Q: How does a small helical protein grip a surface where charged side chains crowd around the nonpolar patches? That is the problem posed by SsrA-binding protein from Mycobacterium tuberculosis, here paired with a 79-residue minibinder.

Target: MSKSSRGGRQIVASNRKARHNYSIIEVFEAGVALQGTEVKSLREGQASLADSFATIDDGEVWLRNAHIPEYRHGSWTNHEPRRNRKLLLHRRQIDTLVGKIREGNFALVPLSLYFAEGKVKVELALARGKQARDKRQDMARRDAQREVLRELGRRAKGMT

Starting binder: MSAEEKRELARSLAERVREIARERGDLVAKFFVKQVVEELLRRGLIEEAERVIEALVGFSDMSARPILYQRIVDYLRRR

In silico complex, binder last:
């Protein structure tokens, strides 16, 4: 029998588009601050990371647009399915991410949501979009500028 | 600008994003969104900027949307 298991992870959701469409630079395991109804809902095995991402605000990392369905038996107080949720990382990890995000070309995206040792975890990626060559980017930027002027430029001022 | 005018502006711009993507490709549309968002933020039109960003769902450069949301977070933090 093989001993090369992944250590008891129970995957709840995967972000398949992100795994194929980003250049992944580095991956972190993060905790996530959840309400009790969210934990119960995740144990029923339904969540979506489609189009989710993370932002950094005031030195904390926030998971945005992740969907955890309302808990079926929560007829009183329940959670908002797409509320912002704090990710739990070591301060040193957050400081590294702040520096990278400040550079302006990186995104934070979740790759998976899973249970590990009874706790909910997020596989968080520091990622970069796959980019067109510089020459094509310059041409597209100029083309877009003309469209912006058309849509917003009735005041006779350019965007430059 | 009235709330209705703001909503119509955002809807019109988001529709224009999709038209540009069809006609000229995702890269041009991405830069259109980036530049429009900068102008909308300058005008204090935060919700409208967010609506325009959402038109990037499904684009080839998936990083553009979270990067622009981070820019809004930074903008609001500095107010």
């Amino acid at each position: 029998m093989s001993k090369s298991s992944r250590g008891g992870r129970q995957i709840v959701a995967s972000n398949r588009k992100a795994r194929h469409n980003y250049s992944i630079i580095e991956v972190f395991e993060a905790g996530v601050a959840l309400q009790g109804t969210e934990v119960k809902s995740l144990r029923e095995g339904q969540a979506s990371l489609a189009d989710s991402f993370a932002t950094i605000d005031d030195g904390e990392v926030w998971l945005r647009n992740a969907h955890i369905p309302e808990y079926r038996h929560g007829s009183w107080t329940n959670h908002e399915p797409r509320r912002n949720r704090k990710l739990l990382l070591h301060r040193r990890q957050i400081d590294t991410l702040v520096g990278k995000i400040r550079e302006g070309n990186f995104a934070l995206v979740p790759l998976s949501l899973y249970f590990a040792e009874g706790k909910v975890k997020v596989e968080l990626a520091l990622a970069r979009g796959k980019q067109a060559r510089d020459k094509r980017q310059d041409m597209a930027r100029r083309d877009a500028q003309r469209e912006v002027l058309r849509e917003l430029g009735r005041r006779a001022k350019g965007m430059t | 600008m009235s709330a209705e005018e703001k909503r119509e502006l955002a809807r019109s711009l988001a529709e224009r994003v999709r038209e540009i993507a069809r006609e000229r490709g995702d890269l041009v549309a991405k830069f259109f969104v980036k530049q429009v968002v900068e102008e909308l933020l300058r005008r204090g039109l935060i919700e409208e900027a967010e609506r325009v960003i959402e038109a990037l769902v499904g684009f080839s450069d998936m990083s553009a949307r979270p990067i622009l949301y981070q820019r809004i977070v930074d903008y609001l933090r500095r107010r």

A: It has to cover those patches while giving buried polar groups partners to replace water. The binder's first two helices lie along a long helix near the target's C-terminus, and its fourth meets a region of strands and loops. All structures and effects on binding here come from computation, not experiment. Each mutant is compared with the reference, the best design so far.

Q: Binder Tyr69, in helix 4, rests against target Phe53. What does Y69L do?

A: It makes binding far less likely, by the model. Leucine still touches Phe53, but binder Val73 loses contact with target Thr55. A broad aromatic ring probably covers this strand surface better than a smaller, branched side chain.

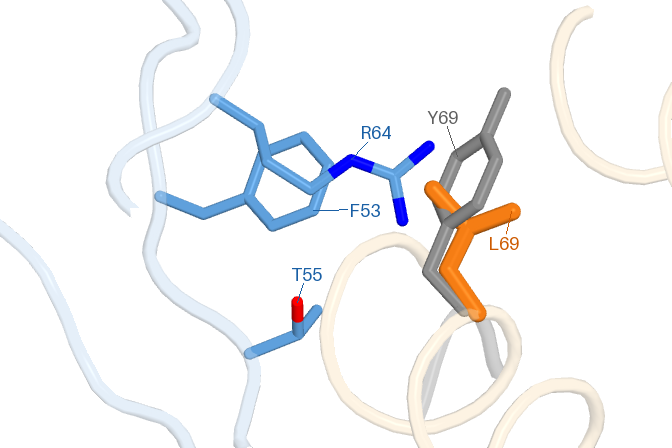
Y69L, with the old side chain in gray, the new one in orange, and target Phe53, Thr55 and Arg64 in blue. Dashes in these pictures mark polar contacts in a single prediction; only those that persist from model to model count as bonds in the text.

Q: In the same helix, Pro66 touches target Phe53 and Ala107. How does P66N fare?

A: This mutant is less likely to bind, the model says. Asparagine keeps Phe53 and hydrogen-bonds to target Tyr22, but leaves Ala107, while binder Met62 loses its backbone hydrogen bond to Tyr22. Proline's compact nonpolar ring seems the better fit.

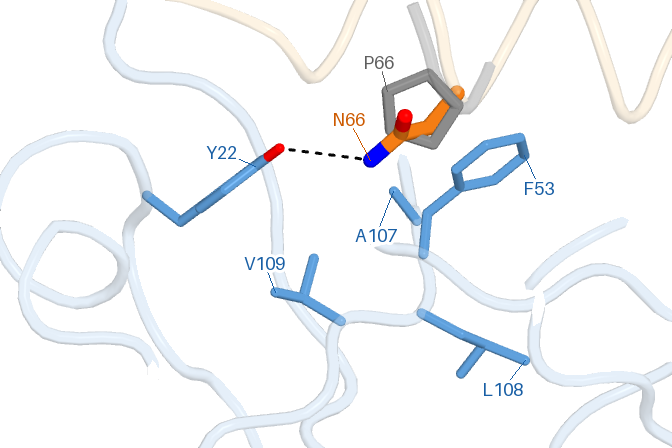
P66N beside target Tyr22, Phe53 and Ala107.

Q: Gln35, in binder helix 2, hydrogen-bonds to the target backbone at Arg141 and Gln145 and touches Ala144, Gln145 and Val148. What about Q35P?

A: The predicted chance of binding falls. Proline retains only a contact with Gln145, and the binder shifts position. Its side chain cannot form hydrogen bonds and tends to distort a helix, and either could contribute.

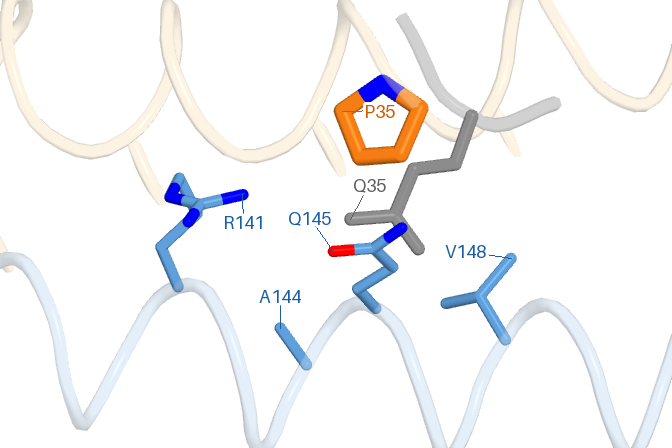
Q35P facing target Arg141, Ala144, Gln145 and Val148.

Q: A turn along, binder Glu39 lies against target Leu152 and Met159. What happens with E39Y?

A: By the model, it is more likely to bind, and it becomes the reference. Tyrosine touches Leu152, while binder Leu9 and Ser12 gain contacts with target Arg155. An aromatic ring plausibly suits this greasy patch better than a carboxylate does.

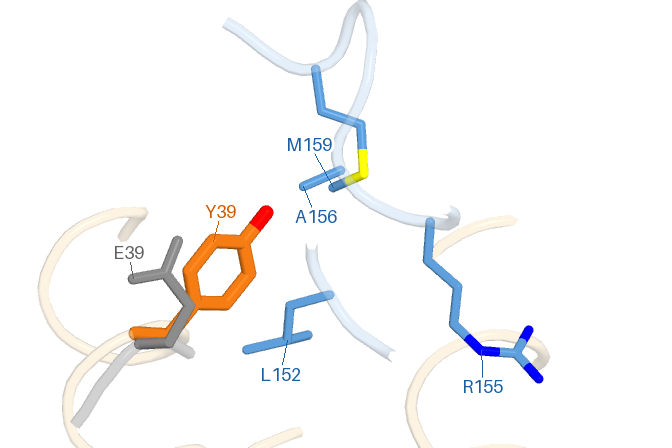
E39Y near target Leu152, Arg155 and Met159.

Q: Back in binder helix 4, Gln70 touches target Thr55 and Ile101 and hydrogen-bonds to the backbone of Ile56. And Q70E?

A: Binding becomes far less likely in the prediction. The model cannot place this binder with confidence, so its contacts are unknown. Glutamine can donate a hydrogen bond to a backbone carbonyl, which charged glutamate cannot, and the swap may also bury an unpaired charge.

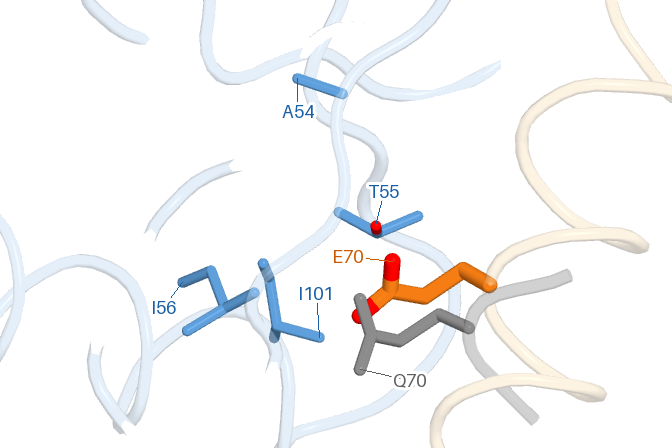
Q70E with target Thr55, Ile56 and Ile101.

Q: Phe32, in binder helix 2, sits against target Glu147, Val148 and Glu151. What comes of F32I?

A: The modelled likelihood of binding is about the same, so the reference keeps phenylalanine. Isoleucine touches target Ala144, Gln145 and Val148, and nearby contacts rearrange. The gains and losses may roughly cancel.

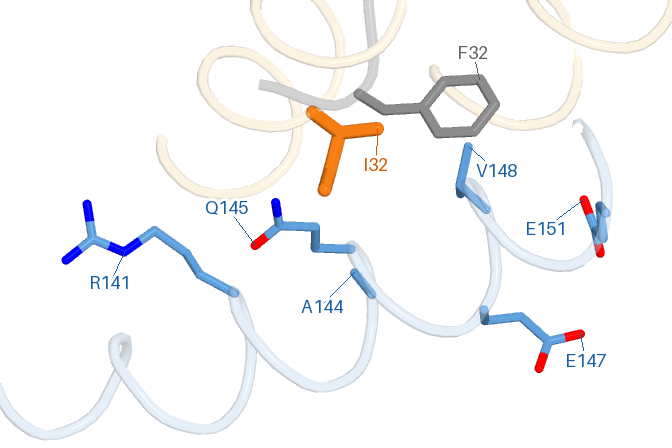
F32I among target Ala144, Gln145, Glu147, Val148 and Glu151.

Q: Ser12, in binder helix 1, now hydrogen-bonds to target Arg155. What does the model make of S12Y?

A: It finds the mutant about as likely to bind as the reference, and serine stays. Tyrosine hydrogen-bonds to target Glu151 and Arg154 and leans on Glu151 and Arg155. The added contacts bring no clear advantage, perhaps because water already serves these polar groups well.

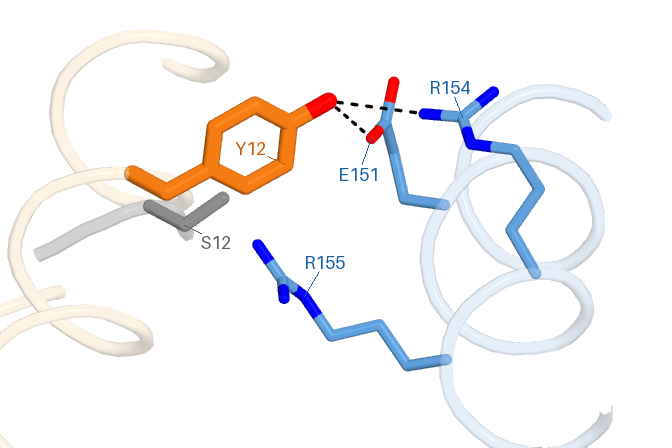
S12Y alongside target Glu151, Arg154 and Arg155.

Q: Arg77, in binder helix 4, forms a salt bridge with target Asp57 and touches Asp58. How about R77K?

A: That swap is predicted to make binding less likely. Lysine forms salt bridges with both aspartates, so the contacts do not explain the drop. Arginine's broad, flat guanidinium may offer a fit that charge alone does not.

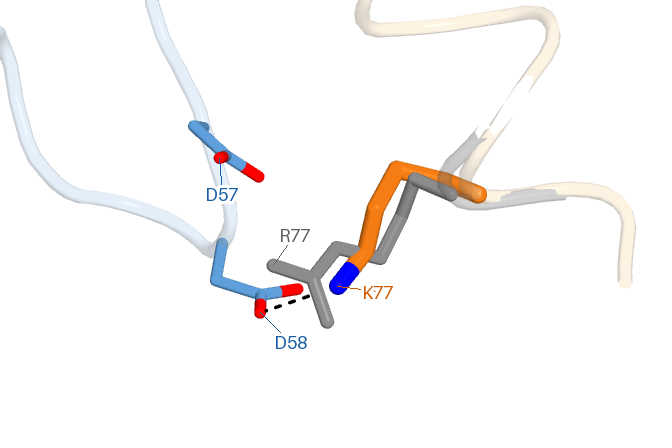
R77K opposite target Asp57 and Asp58.

Q: Arg24, in binder helix 1, pairs with target Asp143 and Glu147, though it is also near the target's positive Arg150. What follows from R24N?

A: A binder less likely to bind, by the model. Asparagine makes no lasting target contact, and distant binder Met62 loses its hold on target Lys17 and Tyr22. The salt bridges apparently outweigh any repulsion from Arg150.

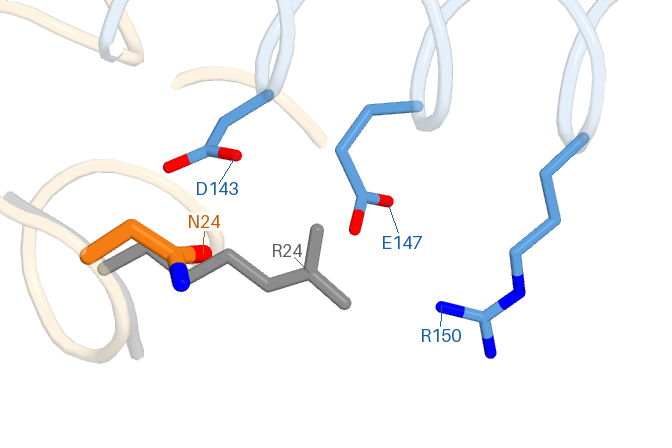
R24N with target Asp143, Glu147 and Arg150.

Q: Met1, at the binder's N-terminal tip, touches target Met159. Does M1F change anything?

A: The computed prospect of binding hardly moves, and the swap is not kept. Phenylalanine touches the same methionine. A chain end is probably loose enough to accommodate either nonpolar residue.

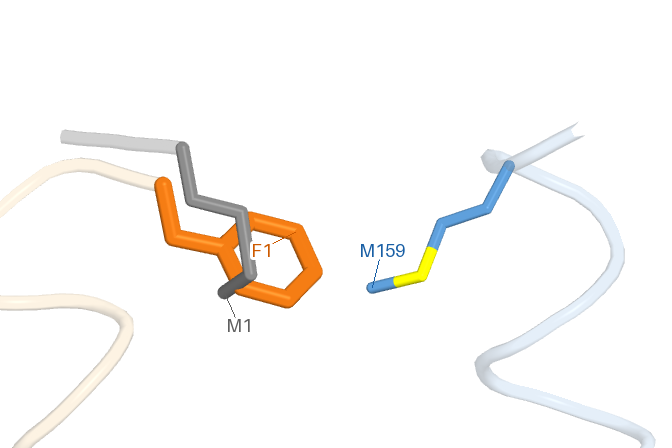
M1F next to target Met159.

Q: Returning to binder Arg77, which pairs with target Asp57 and touches Asp58, what does R77N do?

A: The model rates it far less likely to bind. Asparagine hydrogen-bonds to Asp57, but the salt bridge and the Asp58 contact are gone. Since lysine costs less, positive charge and reach both appear useful here.

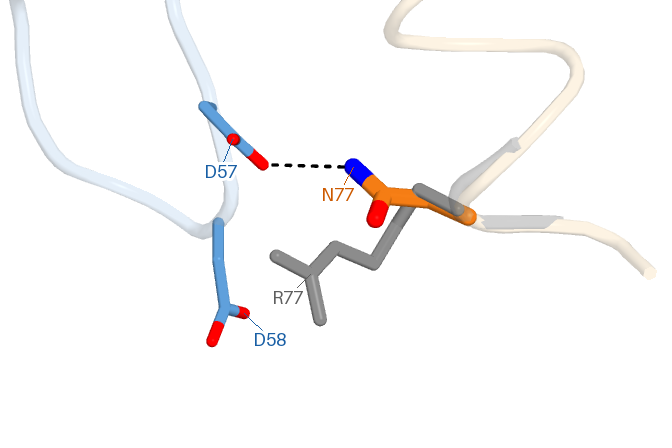
R77N facing target Asp57 and Asp58.

Q: The reference's Tyr39 lies against target Leu152. How does Y39T compare?

A: It is less likely to bind, according to the model. Threonine still touches Leu152, though binder Met62 loses contacts across the interface for no obvious reason. A small side chain probably covers less of the nonpolar patch than the ring does.

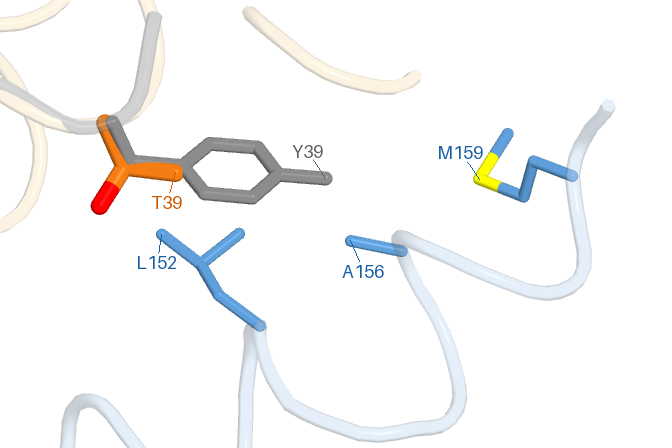
Y39T near target Leu152, Ala156 and Met159.

Q: And Y39I, replacing that same ring against target Leu152 with isoleucine?

A: Predicted binding is again less likely. The binder shifts, isoleucine meets target Gln145 and Val148 instead, and binder Leu9 and Ser12 let go of target Arg155. Being nonpolar seems insufficient without tyrosine's length or flat shape.

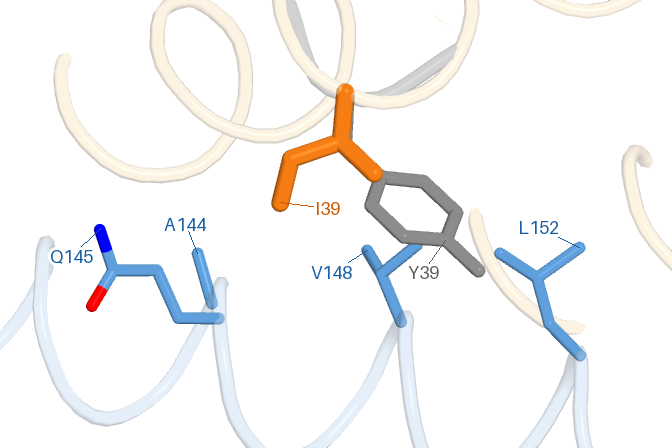
Y39I, with the old binder laid onto the new pose, beside target Gln145, Val148 and Leu152.

Q: Leu27, early in binder helix 2, contacts target Arg136, Gln137 and Ala140. What is the result of L27Y?

A: This mutant is more likely to bind, by the model, and becomes the reference, carrying E39Y with it. Tyrosine lies against target Ala132 and Arg136 and hydrogen-bonds to the Ala132 backbone. Binder Arg16 also regains a salt bridge with target Glu151. The likely benefit is a ring that preserves packing while its hydroxyl reaches the target's loop.

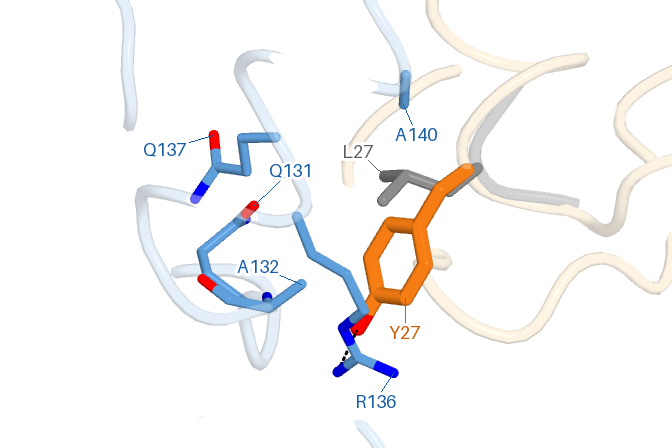
L27Y among target Ala132, Arg136, Gln137 and Ala140.

Q: Asp61, in a binder loop, only grazes target Gly129, Lys130 and Gln131. What about D61A?

A: The modelled chance of binding drops sharply. Alanine has no stable target contact, and binder Arg65 loses its hydrogen bond to the backbone of target Asp51. The contacts hardly explain so large an effect. Aspartate may shape the loop leading into helix 4, or attract Lys130 from a distance.

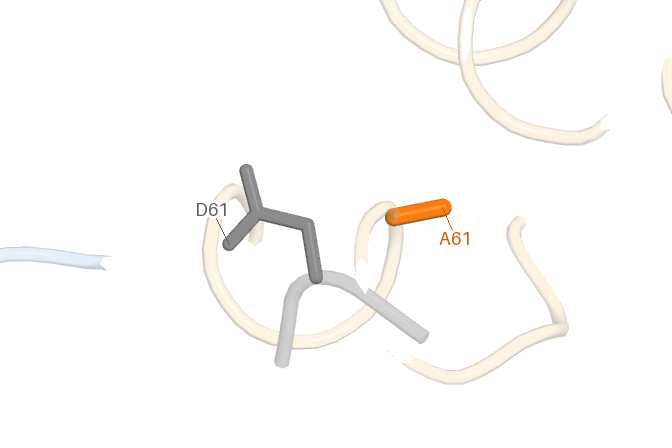
D61A, with the old binder laid onto the new pose and no target residue close enough to draw.

Q: What if R77E puts an acid where the binder's arginine meets target Asp57 and Asp58?

A: Then binding is far less likely, the model predicts. Glutamate finds a hydrogen bond to the Asp58 backbone but brings its negative charge close to Asp57. Repulsion in place of a salt bridge is the probable cause.

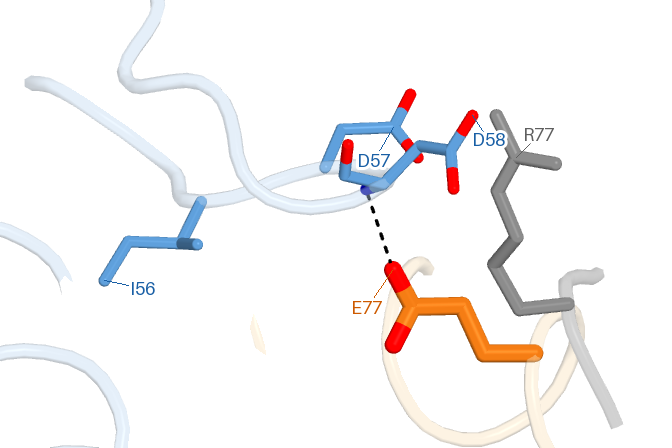
R77E beside target Ile56, Asp57 and Asp58.

Q: Asp74, in binder helix 4, has no persistent contact with the target. How does D74R turn out?

A: Far less likely to bind, by the model. Arginine just brushes target Ile101 and Arg102, and binder Tyr27 loses its hydrogen bond to target Ala132. Reversing the charge near Arg102 may turn attraction into repulsion, although such faint contacts leave the cause uncertain.

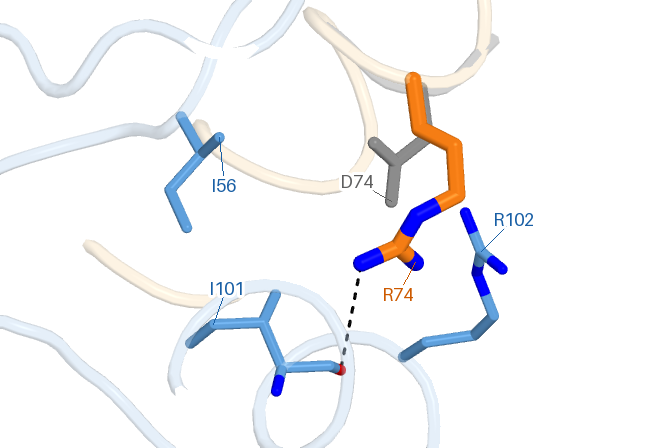
D74R near target Ile56, Ile101 and Arg102.

Q: In the current reference, binder Tyr39 touches target Leu152, Arg155 and Met159. What does Y39Q do?

A: It lowers the predicted likelihood of binding. Glutamine leaves that patch for target Val148, and binder Arg16 loses its salt bridge with target Glu151. With glutamate, threonine and isoleucine also falling short, tyrosine's advantage seems to lie in its large ring, beyond simply being uncharged.

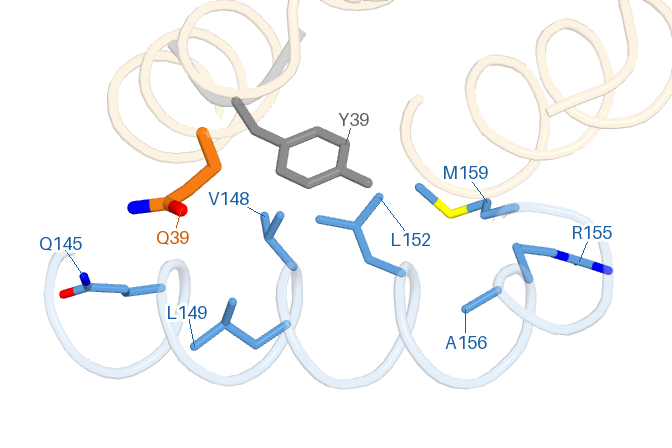
Y39Q with target Val148, Leu152, Arg155 and Met159.

Q: Where does that leave the design?

A: The best overall carries E39Y and L27Y. By the model it is more likely to bind than the starting binder, and its interface is predicted with confidence.

Final binder: MSAEEKRELARSLAERVREIARERGDYVAKFFVKQVVEYLLRRGLIEEAERVIEALVGFSDMSARPILYQRIVDYLRRR

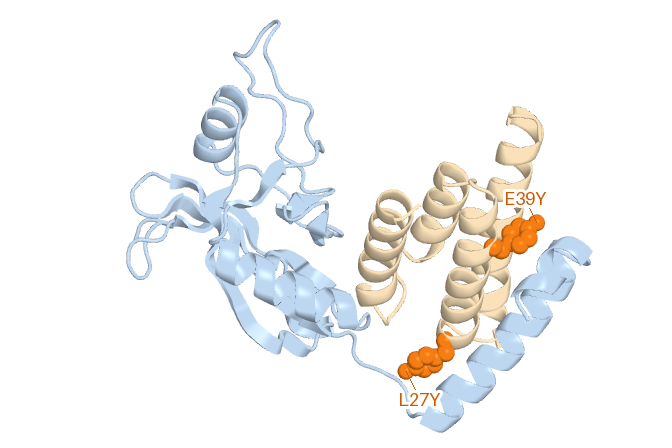
The whole final complex, with the target pale blue, the binder pale orange and the changed side chains, Tyr27 and Tyr39, as orange spheres.

Q: So what does this target want from a binder?

A: Along the target's long helix, the predictions favor tyrosine at binder position 39, over target Leu152 and Met159, and at position 27, reaching the backbone of target Ala132. They also favor keeping binder Arg24 against target Asp143 and Glu147, and glutamine over proline at 35. Binder positions 1, 12 and 32 tolerate the swaps tried without clear gain.

On the strand side, they favor the binder's compact Pro66 and aromatic Tyr69 against target Phe53, its neutral Gln70 at the backbone of target Ile56, and its Arg77 by target Asp57 and Asp58, where even lysine falls short.

The predictions argue against a smaller, nonaromatic residue at binder position 39 or 69, an acid at 70 or 77, and a short neutral replacement for Arg24 or Arg77. They also favor leaving binder Asp61 and Asp74 in place, however little those residues touch the target.